# A minibinder for a bacterial MazG-like NTP pyrophosphohydrolase domain: substitutions at a helical interface

The most distinctive residue of this site is a tryptophan, a broad aromatic surface on one of the target's helices. Around it lie other greasy side chains, including phenylalanines, leucines and a methionine, and between these sits a scatter of acids. The target is the NTP pyrophosphohydrolase MazG-like domain-containing protein from Bacteria, and the binder is an 85-residue minibinder. Every structure and every change in binding described here was calculated by a model, not measured, so whether any of these designs really binds is unknown.

Target sequence: MEQVWEKVHEEIGELKEAEEKGVAQQIEEEIGDTLFSIVNLSRFLGVSAETALRKTNRKFTARFSLVEEELKKRGKTVEDSSLEEMDEIWNVVKNCTD

Starting design: NNSEAERMAIKKRQMAMIFLAMYMVVKSSKKAGKEIDRIMKQAVAGEITADQTAEKVEKVIKKRPESERIILYLLLAQLRAVLNQ

Modelled complex:
Amino acid sequence: MEQVWEKVHEEIGELKEAEEKGVAQQIEEEIGDTLFSIVNLSRFLGVSAETALRKTNRKFTARFSLVEEELKKRGKTVEDSSLEEMDEIWNVVKNCTD
Amino acid sequence: NNSEAERMAIKKRQMAMIFLAMYMVVKSSKKAGKEIDRIMKQAVAGEITADQTAEKVEKVIKKRPESERIILYLLLAQLRAVLNQ
């Protein structure tokens, strides 16, 4: 368990180094390595990383659908809105669904 | 045709969700929030290419505090995948 956590911290350190160098391909590779280390950690924790991520994605998508419904009531689509407006609606629907 | 319009609508929705997530990360800076919004509007309108969109987003990320950059790069990777659909 401790070695698995140490691997996650190591990969985060390598990602930070890659970001400082600013090489996009190296950054992408280190993001992949970091994600893989988190997947390995999740196995030790008894959690499916895929299932956990899918649940989080479903929550985000469901709230975004409520944002879209509110925009429709305002006579708008996503294309007609701003991120500021969508964020304001998001915070309202989040508070109602929490 | 309806199939192409549906694919474009799905793509634009996916882009907006990712851009909104980026906005939530950077919105403590009004300047960064406005820039991300402007980039989204250009990309959704087809005014800039996938490569130009990613480049513009990366320029915003590079100006952000260290605490924001890792999640922003993860979101950029997701955006690139959507842009290349």

The tryptophan is W90 of the target. In the starting design, binder helix 1 supplied most of the interface. Its M17, L20 and M24 covered target F60, F64, L83, M86 and W90, while its K12, R13 and K27 formed salt bridges with target E79, E68 and D87. Binder helix 2 met the target around S82 and L83, and binder helix 4 ran along L15, E19 and I27. Each mutant below was built from the best design so far and compared with it.

## D37->E and N84->S

The substitutions D37->E (helix 2) and N84->S (helix 4) were predicted to be tolerated, with no clear change, and the best design so far stayed as it was. Binder D37 lay against target S82 and L83 and hydrogen-bonded to the backbone of L83, and E37 did the same. This is plausible, since both side chains are acids differing only in length. Position 84 had no lasting contact with the target before or after. Binder K12, A16 and F19 each lost a contact, while K41 gained a hydrogen bond to the backbone of target S81.

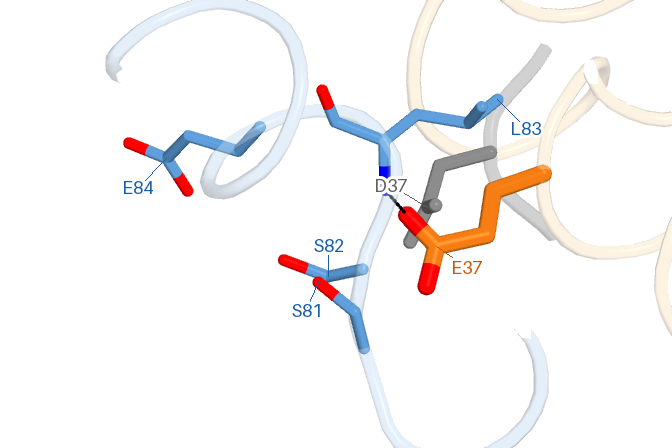
Close-up of D37->E near target S81, S82, L83 and E84, with the old side chain gray, the new one orange and the target's residues blue. These views use one predicted model apiece and draw its polar contacts as dashes; the discussion ignores those that don't recur across predictions.

## K12->I and R69->W

Pairing K12->I (helix 1) with R69->W (helix 4) gave a mutant that the calculation ranked level with the best design so far, which was kept. Both substitutions gave up a salt bridge: K12 with target E79, and R69 with target E19. I12 still rested against E79, and W69 moved its contact to target I27. New hydrophobic contact, at I27 and between binder M24 and target F60, may have offset the lost charge pairing.

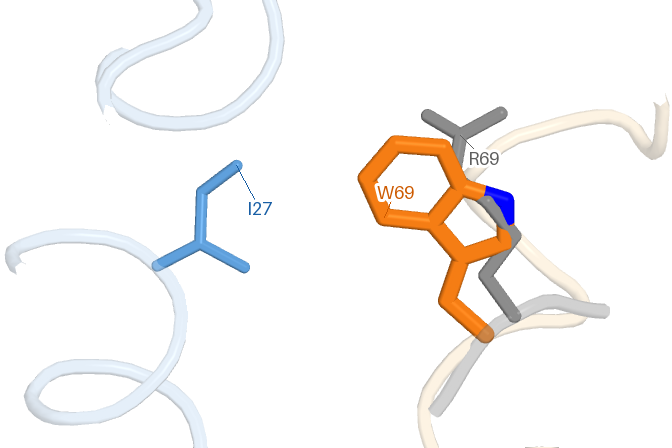
Close-up of R69->W beside target I27, with the old binder laid onto the new pose.

## R13->I and Y73->R

With R13->I (helix 1) and Y73->R (helix 4), the calculation showed a predicted gain, and this mutant became the best design so far. I13 kept the contacts of R13 with target F64 and E68 but lost its hydrogen bond to S65 and its salt bridge with E68. At position 73, arginine kept the tyrosine's contacts with target E19 and I27 and added a salt bridge with E19. That new pairing of opposite charges may have helped, though the two substitutions were not separated.

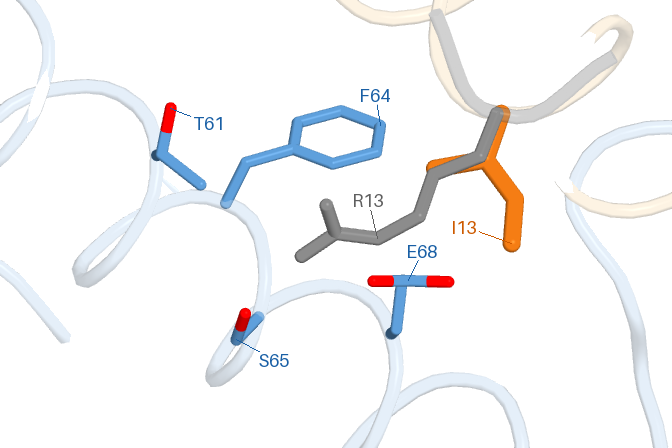
Close-up of R13->I near target T61, F64, S65 and E68.

## M40->R and I70->L

The mutant carrying M40->R (helix 2) and I70->L (helix 4) was neither favored nor disfavored by the calculation, and it was not carried forward. M40 had touched target L83 and M86. R40 kept L83, lost M86 and hydrogen-bonded to the backbone of target V78 and S81, a polar exchange that may have balanced the lost greasy contact. L70 met target L15 just as I70 had, as expected for side chains of equal size.

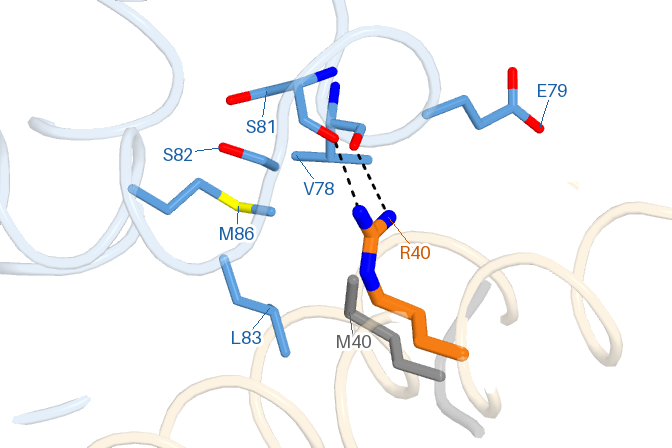
Close-up of M40->R near target V78, E79, S81, S82, L83 and M86.

## M15->I and A16->N

Combining M15->I with A16->N, neighbors on helix 1, produced a predicted loss, so the best design so far remained in place. Position 15 had no lasting contact with the target in either version. A16 had met target V78, and N16 reached both V78 and F64. More contact did not mean a better rank here, perhaps because a polar amide is poorly matched to two hydrophobic side chains. Contacts from binder I13 to target E68, M24 to F60 and M40 to M86 also disappeared.

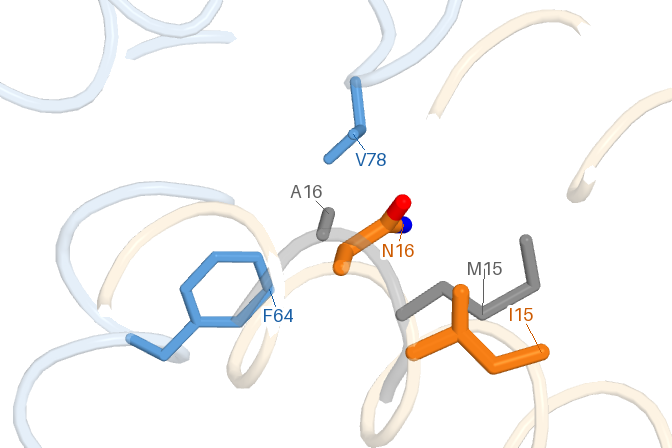
Close-up of A16->N and M15->I near target F64 and V78.

## M24->I and K27->Y

The double substitution M24->I and K27->Y on helix 1 was predicted to be severely damaging, and the best design so far was retained. M24 had spanned target F60 and W90, whereas I24 touched only W90. K27 had contacted target D87 and formed a salt bridge with it, but Y27 found no lasting partner. Loss of the positive charge facing D87 is a likely contributor, although the shorter reach at position 24 was tested at the same time.

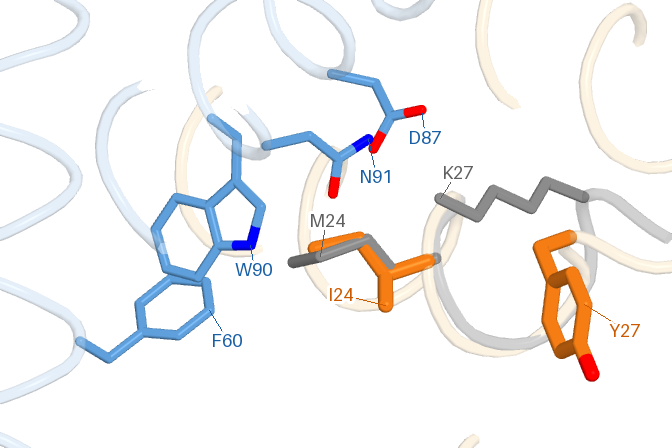
Close-up of M24->I and K27->Y near target F60, D87, W90 and N91.

## D37->S and M40->W

For D37->S with M40->W, both on helix 2, the calculation found no clear change, and the mutant was set aside. S37 gave up the contacts of D37 with target S82 and L83, including the hydrogen bond to the backbone of L83, and hydrogen-bonded to target E84 instead. W40 kept target L83 and M86 and added V78. The tryptophan's larger hydrophobic surface may have compensated for what was lost at position 37.

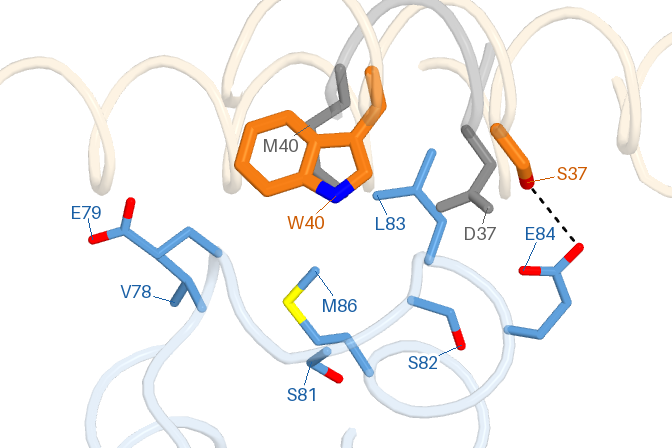
Close-up of M40->W and D37->S near target V78, E79, S81, S82, L83, E84 and M86.

## D37->R and K41->R

D37->R and K41->R, again on helix 2, made a mutant expected to be a weaker binder than the best design so far, which therefore stood. R37 kept contact with target L83 and formed a salt bridge with E84, but the hydrogen bond to the backbone of L83 was gone. K41 had rested against target S82, and R41 had no lasting contact. The contacts do not settle which change mattered, since the hydrogen bond from position 37 had also been lost in the tolerated D37->S mutant.

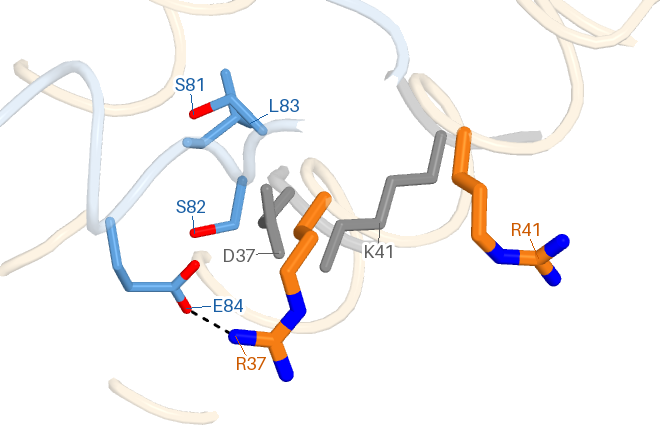
Close-up of D37->R and K41->R near target S81, S82, L83 and E84.

## V44->D and R73->K

The pair V44->D (helix 2) and R73->K (helix 4) was disfavored by the calculation, and the best design so far did not change. V44 had lain against target E79. D44 placed a second negative charge close to that acid, and the resulting repulsion may have contributed to the loss. K73 stayed beside target E19 but lost both the salt bridge with it and the contact with I27, so position 73 may share the blame.

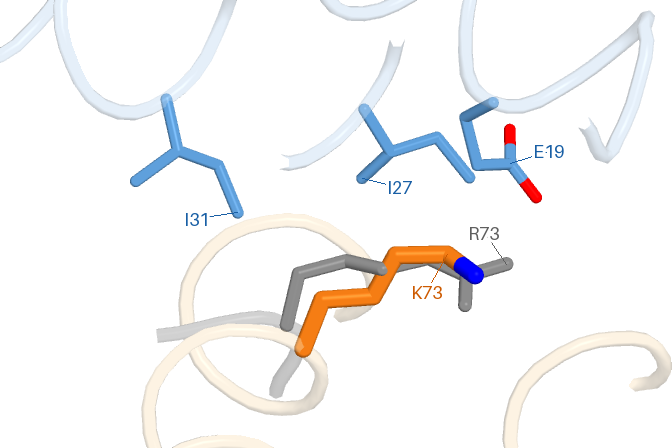
Close-up of R73->K near target E19, I27 and I31.

## K27->Y and L74->M

K27->Y (helix 1) and L74->M (helix 4) together brought a large predicted loss, leaving the best design so far in place. The model could not settle on a reliable arrangement of this complex, so the new contacts cannot be read. Before the change, K27 formed its salt bridge with target D87 and L74 lay against target I31. The loss of charge pairing at D87 is again a possible reason, as in the earlier mutant with Y27.

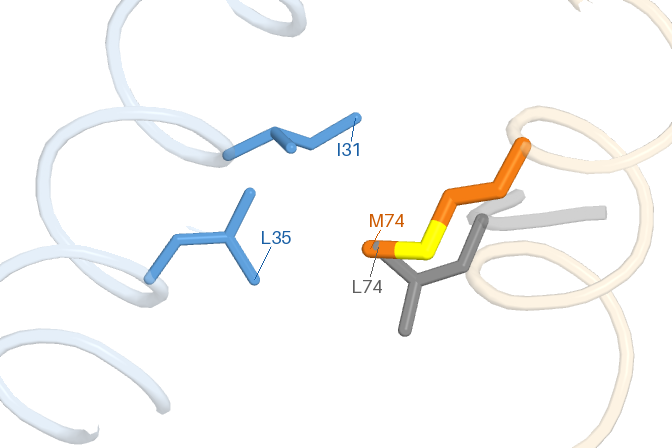
Close-up of L74->M near target I31 and L35.

## Y23->L and M24->K

When Y23->L and M24->K were introduced side by side on helix 1, the result was predicted to be severely damaging, and the mutant was dropped. No dependable placement of the binder emerged. Y23 had contacted target L83, E84 and D87, while M24 had bridged F60 and W90. A likely difficulty is the charge of K24 where a greasy side chain had faced two aromatic ones, but L23 also removed an aromatic ring, and the two effects cannot be divided.

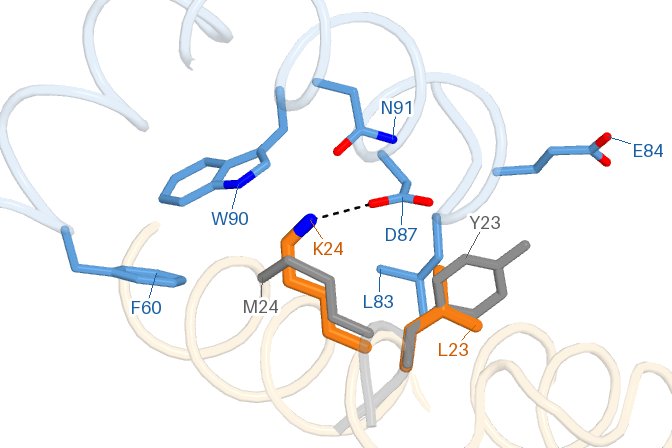
Close-up of Y23->L and M24->K near target F60, L83, E84, D87, W90 and N91.

## A16->L and Y23->N

The helix 1 mutant with A16->L and Y23->N was strongly disfavored by the calculation, and the best design so far was kept. Here too the model failed to place the complex with any certainty. A16 had touched target V78, and Y23 had met target L83, E84 and D87. Replacing the aromatic Y23 with a small polar side chain may have cost much of that contact, but the effect of L16 was not isolated.

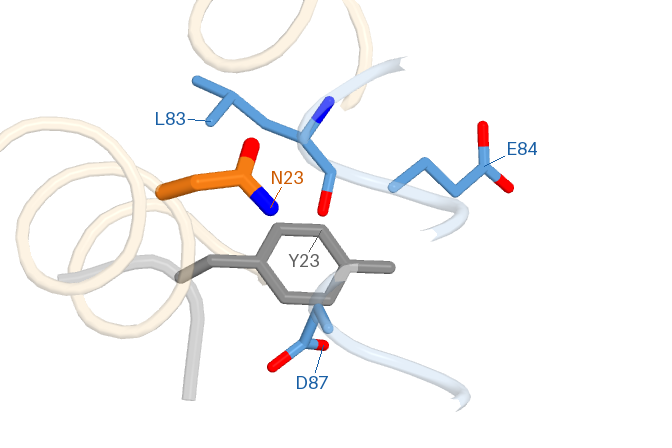
Close-up of Y23->N near target L83, E84 and D87.

## R69->V and L74->A

R69->V and L74->A, both on helix 4, led to a predicted loss, and neither was carried forward. R69 had contacted target E19 and formed a salt bridge with it, and L74 had lain against target I31. V69 and A74 had no lasting contact with the target. Both replacements are smaller than the originals, which probably explains the lost contact, though not how much each position contributed.

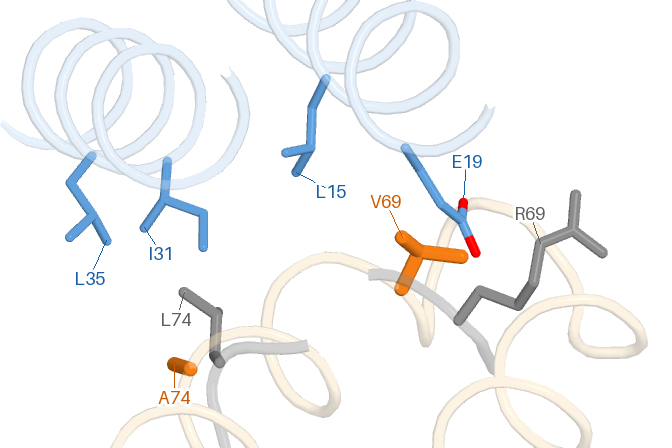
Close-up of R69->V and L74->A near target L15, E19, I31 and L35.

## A16->N and A21->L

A16->N returned on helix 1, this time with A21->L, and the mutant was expected to be a weaker binder than the best design so far, which stayed unchanged. N16 again touched target F64 and V78, and L21 kept the contact of A21 with target F60. Contacts from binder K12 to target E79, I13 to E68 and M24 to F60 were lost, while I70 gained E19. The mismatch of a polar N16 with hydrophobic neighbors remains a reasonable inference, since N16 was present in both losing pairs.

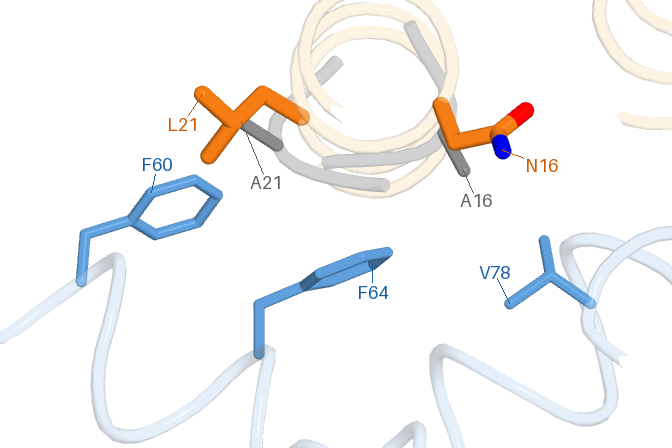
Close-up of A16->N and A21->L near target F60, F64 and V78.

## I13->R and A16->Y

Substituting I13->R and A16->Y on helix 1 yielded a predicted gain, and the mutant became the best design so far. R13 restored the starting residue, with its hydrogen bond to target S65 and salt bridge with E68, and kept contact with F64. Y16 reached target F64, V78 and E79, where A16 had met only V78. The larger aromatic side chain may have helped by covering more of the target, but the return of R13 came with it. In exchange, binder K12 lost its salt bridge with E79 and L20 lost its contact with W90.

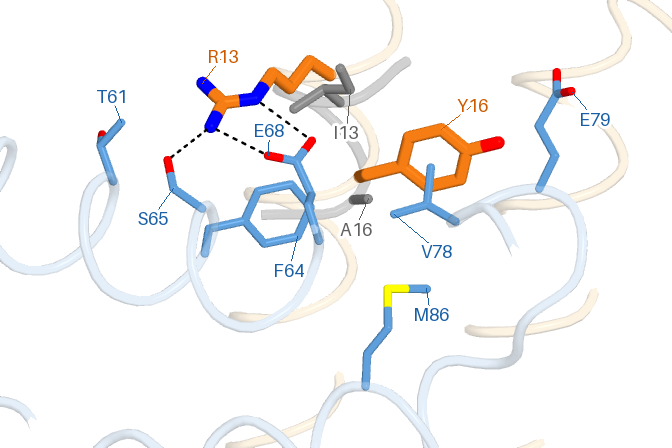
Close-up of I13->R and A16->Y near target T61, F64, S65, E68, V78, E79 and M86.

## I70->L and A77->L

I70->L and A77->L on helix 4 were predicted to be tolerated without a clear change, so the best design so far was not replaced. L70 kept the contacts of I70 with target L15 and E19. A77 had no lasting contact, whereas L77 reached target I31, a sensible match of two hydrophobic side chains. Binder Y16 lost its contact with target E79, which may have offset that addition.

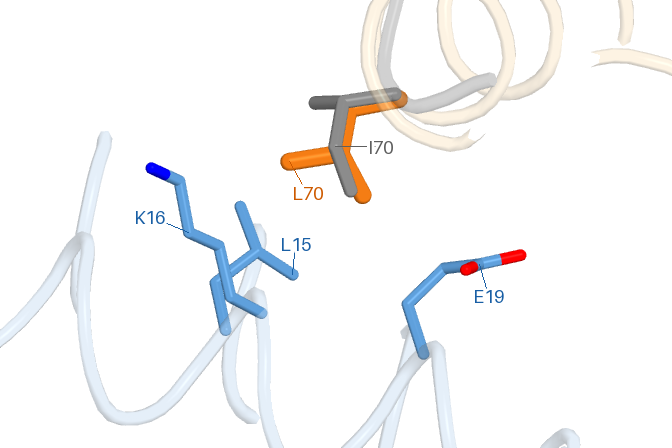
Close-up of I70->L near target L15, K16 and E19.

## M17->Q and L20->V

A large predicted loss followed M17->Q and L20->V on helix 1, and the best design so far remained. Q17 still touched target F60 and F64, as M17 had. L20 had contacted target F64, L83, M86 and D87, but V20 kept only L83 and M86. The smaller side chain at position 20 probably filled less of the greasy site, although the polar Q17 may also have counted against the mutant.

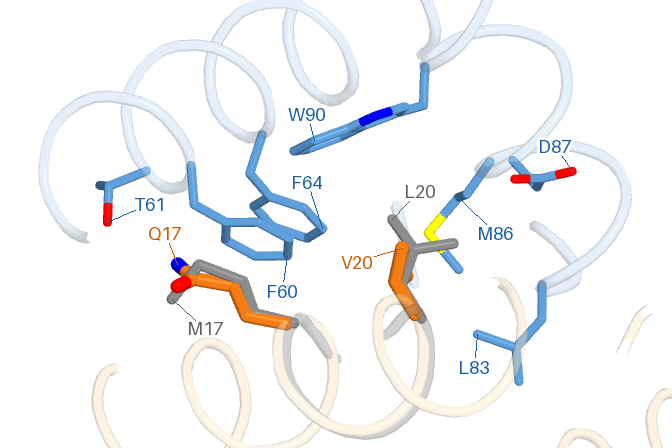
Close-up of L20->V and M17->Q near target F60, T61, F64, L83, M86, D87 and W90.

## E6->L and A77->L

E6->L (helix 1) was combined with A77->L (helix 4), and the mutant was favored by the calculation, becoming the best design so far. L77 contacted target E28 and I31, where A77 had made no lasting contact. Position 6 did not touch the target before or after. The added hydrophobic contact at I31 may have helped, but A77->L had brought no clear change alongside I70->L, and the contacts do not show what E6->L contributed.

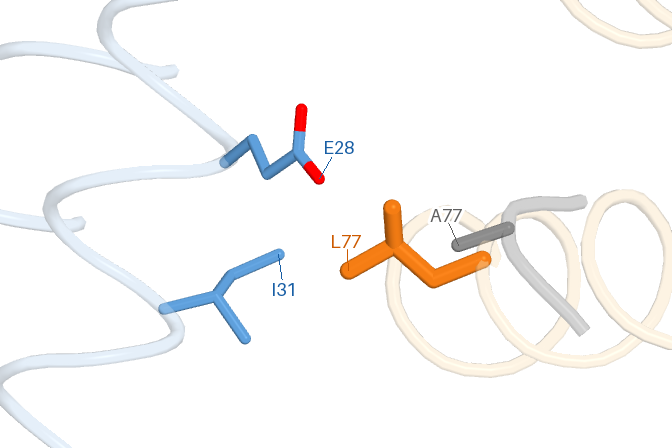
Close-up of A77->L near target E28 and I31.

## Y16->W and L20->K

Y16->W and L20->K, both on helix 1, were predicted to be severely damaging as a pair, and the best design so far was kept. W16 touched target F64, V78 and E79, more than Y16 had in this design. K20 formed a salt bridge with target D87 and touched M86 and W90, but lost F64 and L83. A charged side chain amid hydrophobic ones is the likelier problem, though W16 was not tested alone. Contacts to target F60 and E19 from elsewhere in the binder also disappeared.

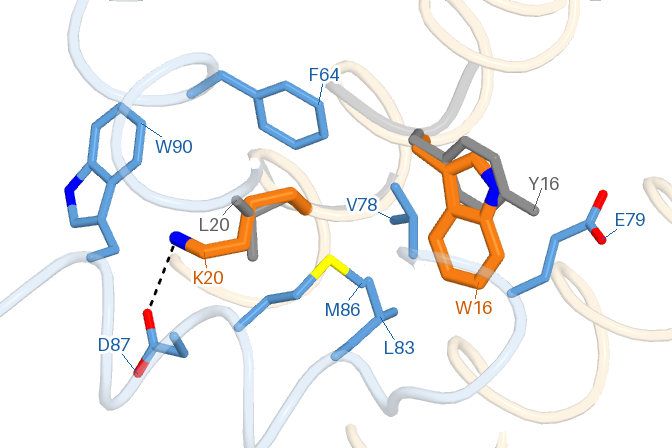
Close-up of L20->K and Y16->W near target F64, V78, E79, L83, M86, D87 and W90.

## The final design

The overall best was the mutant that introduced E6->L and A77->L. It also carried Y73->R and A16->Y from earlier gains, while position 13 had returned to its original arginine. It was expected to be a far stronger binder than the starting design, and its predicted interface was well defined.

Final design: NNSEALRMAIKKRQMYMIFLAMYMVVKSSKKAGKEIDRIMKQAVAGEITADQTAEKVEKVIKKRPESERIILRLLLLQLRAVLNQ

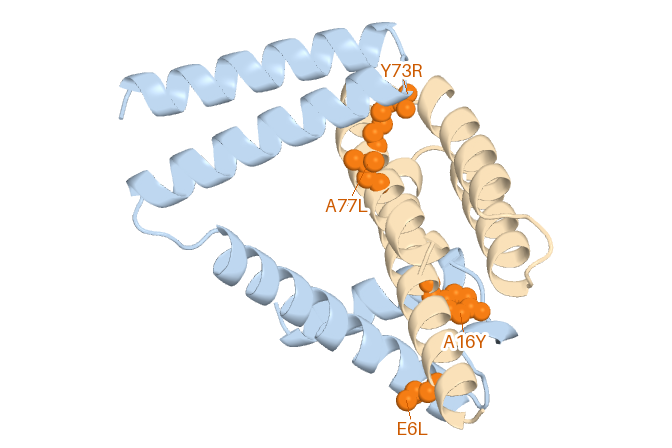
The whole final complex, with the target pale blue, the binder pale orange and the side chains that differ from the start as orange spheres.

## What this target wants from a binder

The predictions favor a helix 1 that sets a hydrophobic face against target F60, F64, L83, M86 and W90. Binder L20 is central: neither a smaller valine nor a charged lysine served there, though each came with a second substitution. M17 and M24 are best left as long, greasy side chains, and Y23 as an aromatic one, since every mutant that changed any of them ranked far worse. At position 16, tyrosine appeared in a gain and asparagine in two losses, which favors aromatic over polar.

Charge belongs at the edges, opposite the target's acids. K27 facing D87 looks important, as both mutants with Y27 fell sharply. R73 facing E19 is favored over tyrosine and lysine, with the caution that neither comparison was isolated. R69 also pairs with E19, yet tryptophan was tolerated there, while valine appeared in a losing pair. R13 pairs with E68, but isoleucine at that position also took part in a gain, so its value is less certain.

Helix 2 is more forgiving. D37 accepted glutamate or serine, and M40 accepted arginine or tryptophan, in pairs that held level. Along helix 4, I70 can become leucine, L74 is best kept, and leucine at position 77 is neutral to helpful.

What the predictions advise against is a polar or charged side chain within the greasy center, a shortened side chain where contact depends on reach, and a new acid near target E79.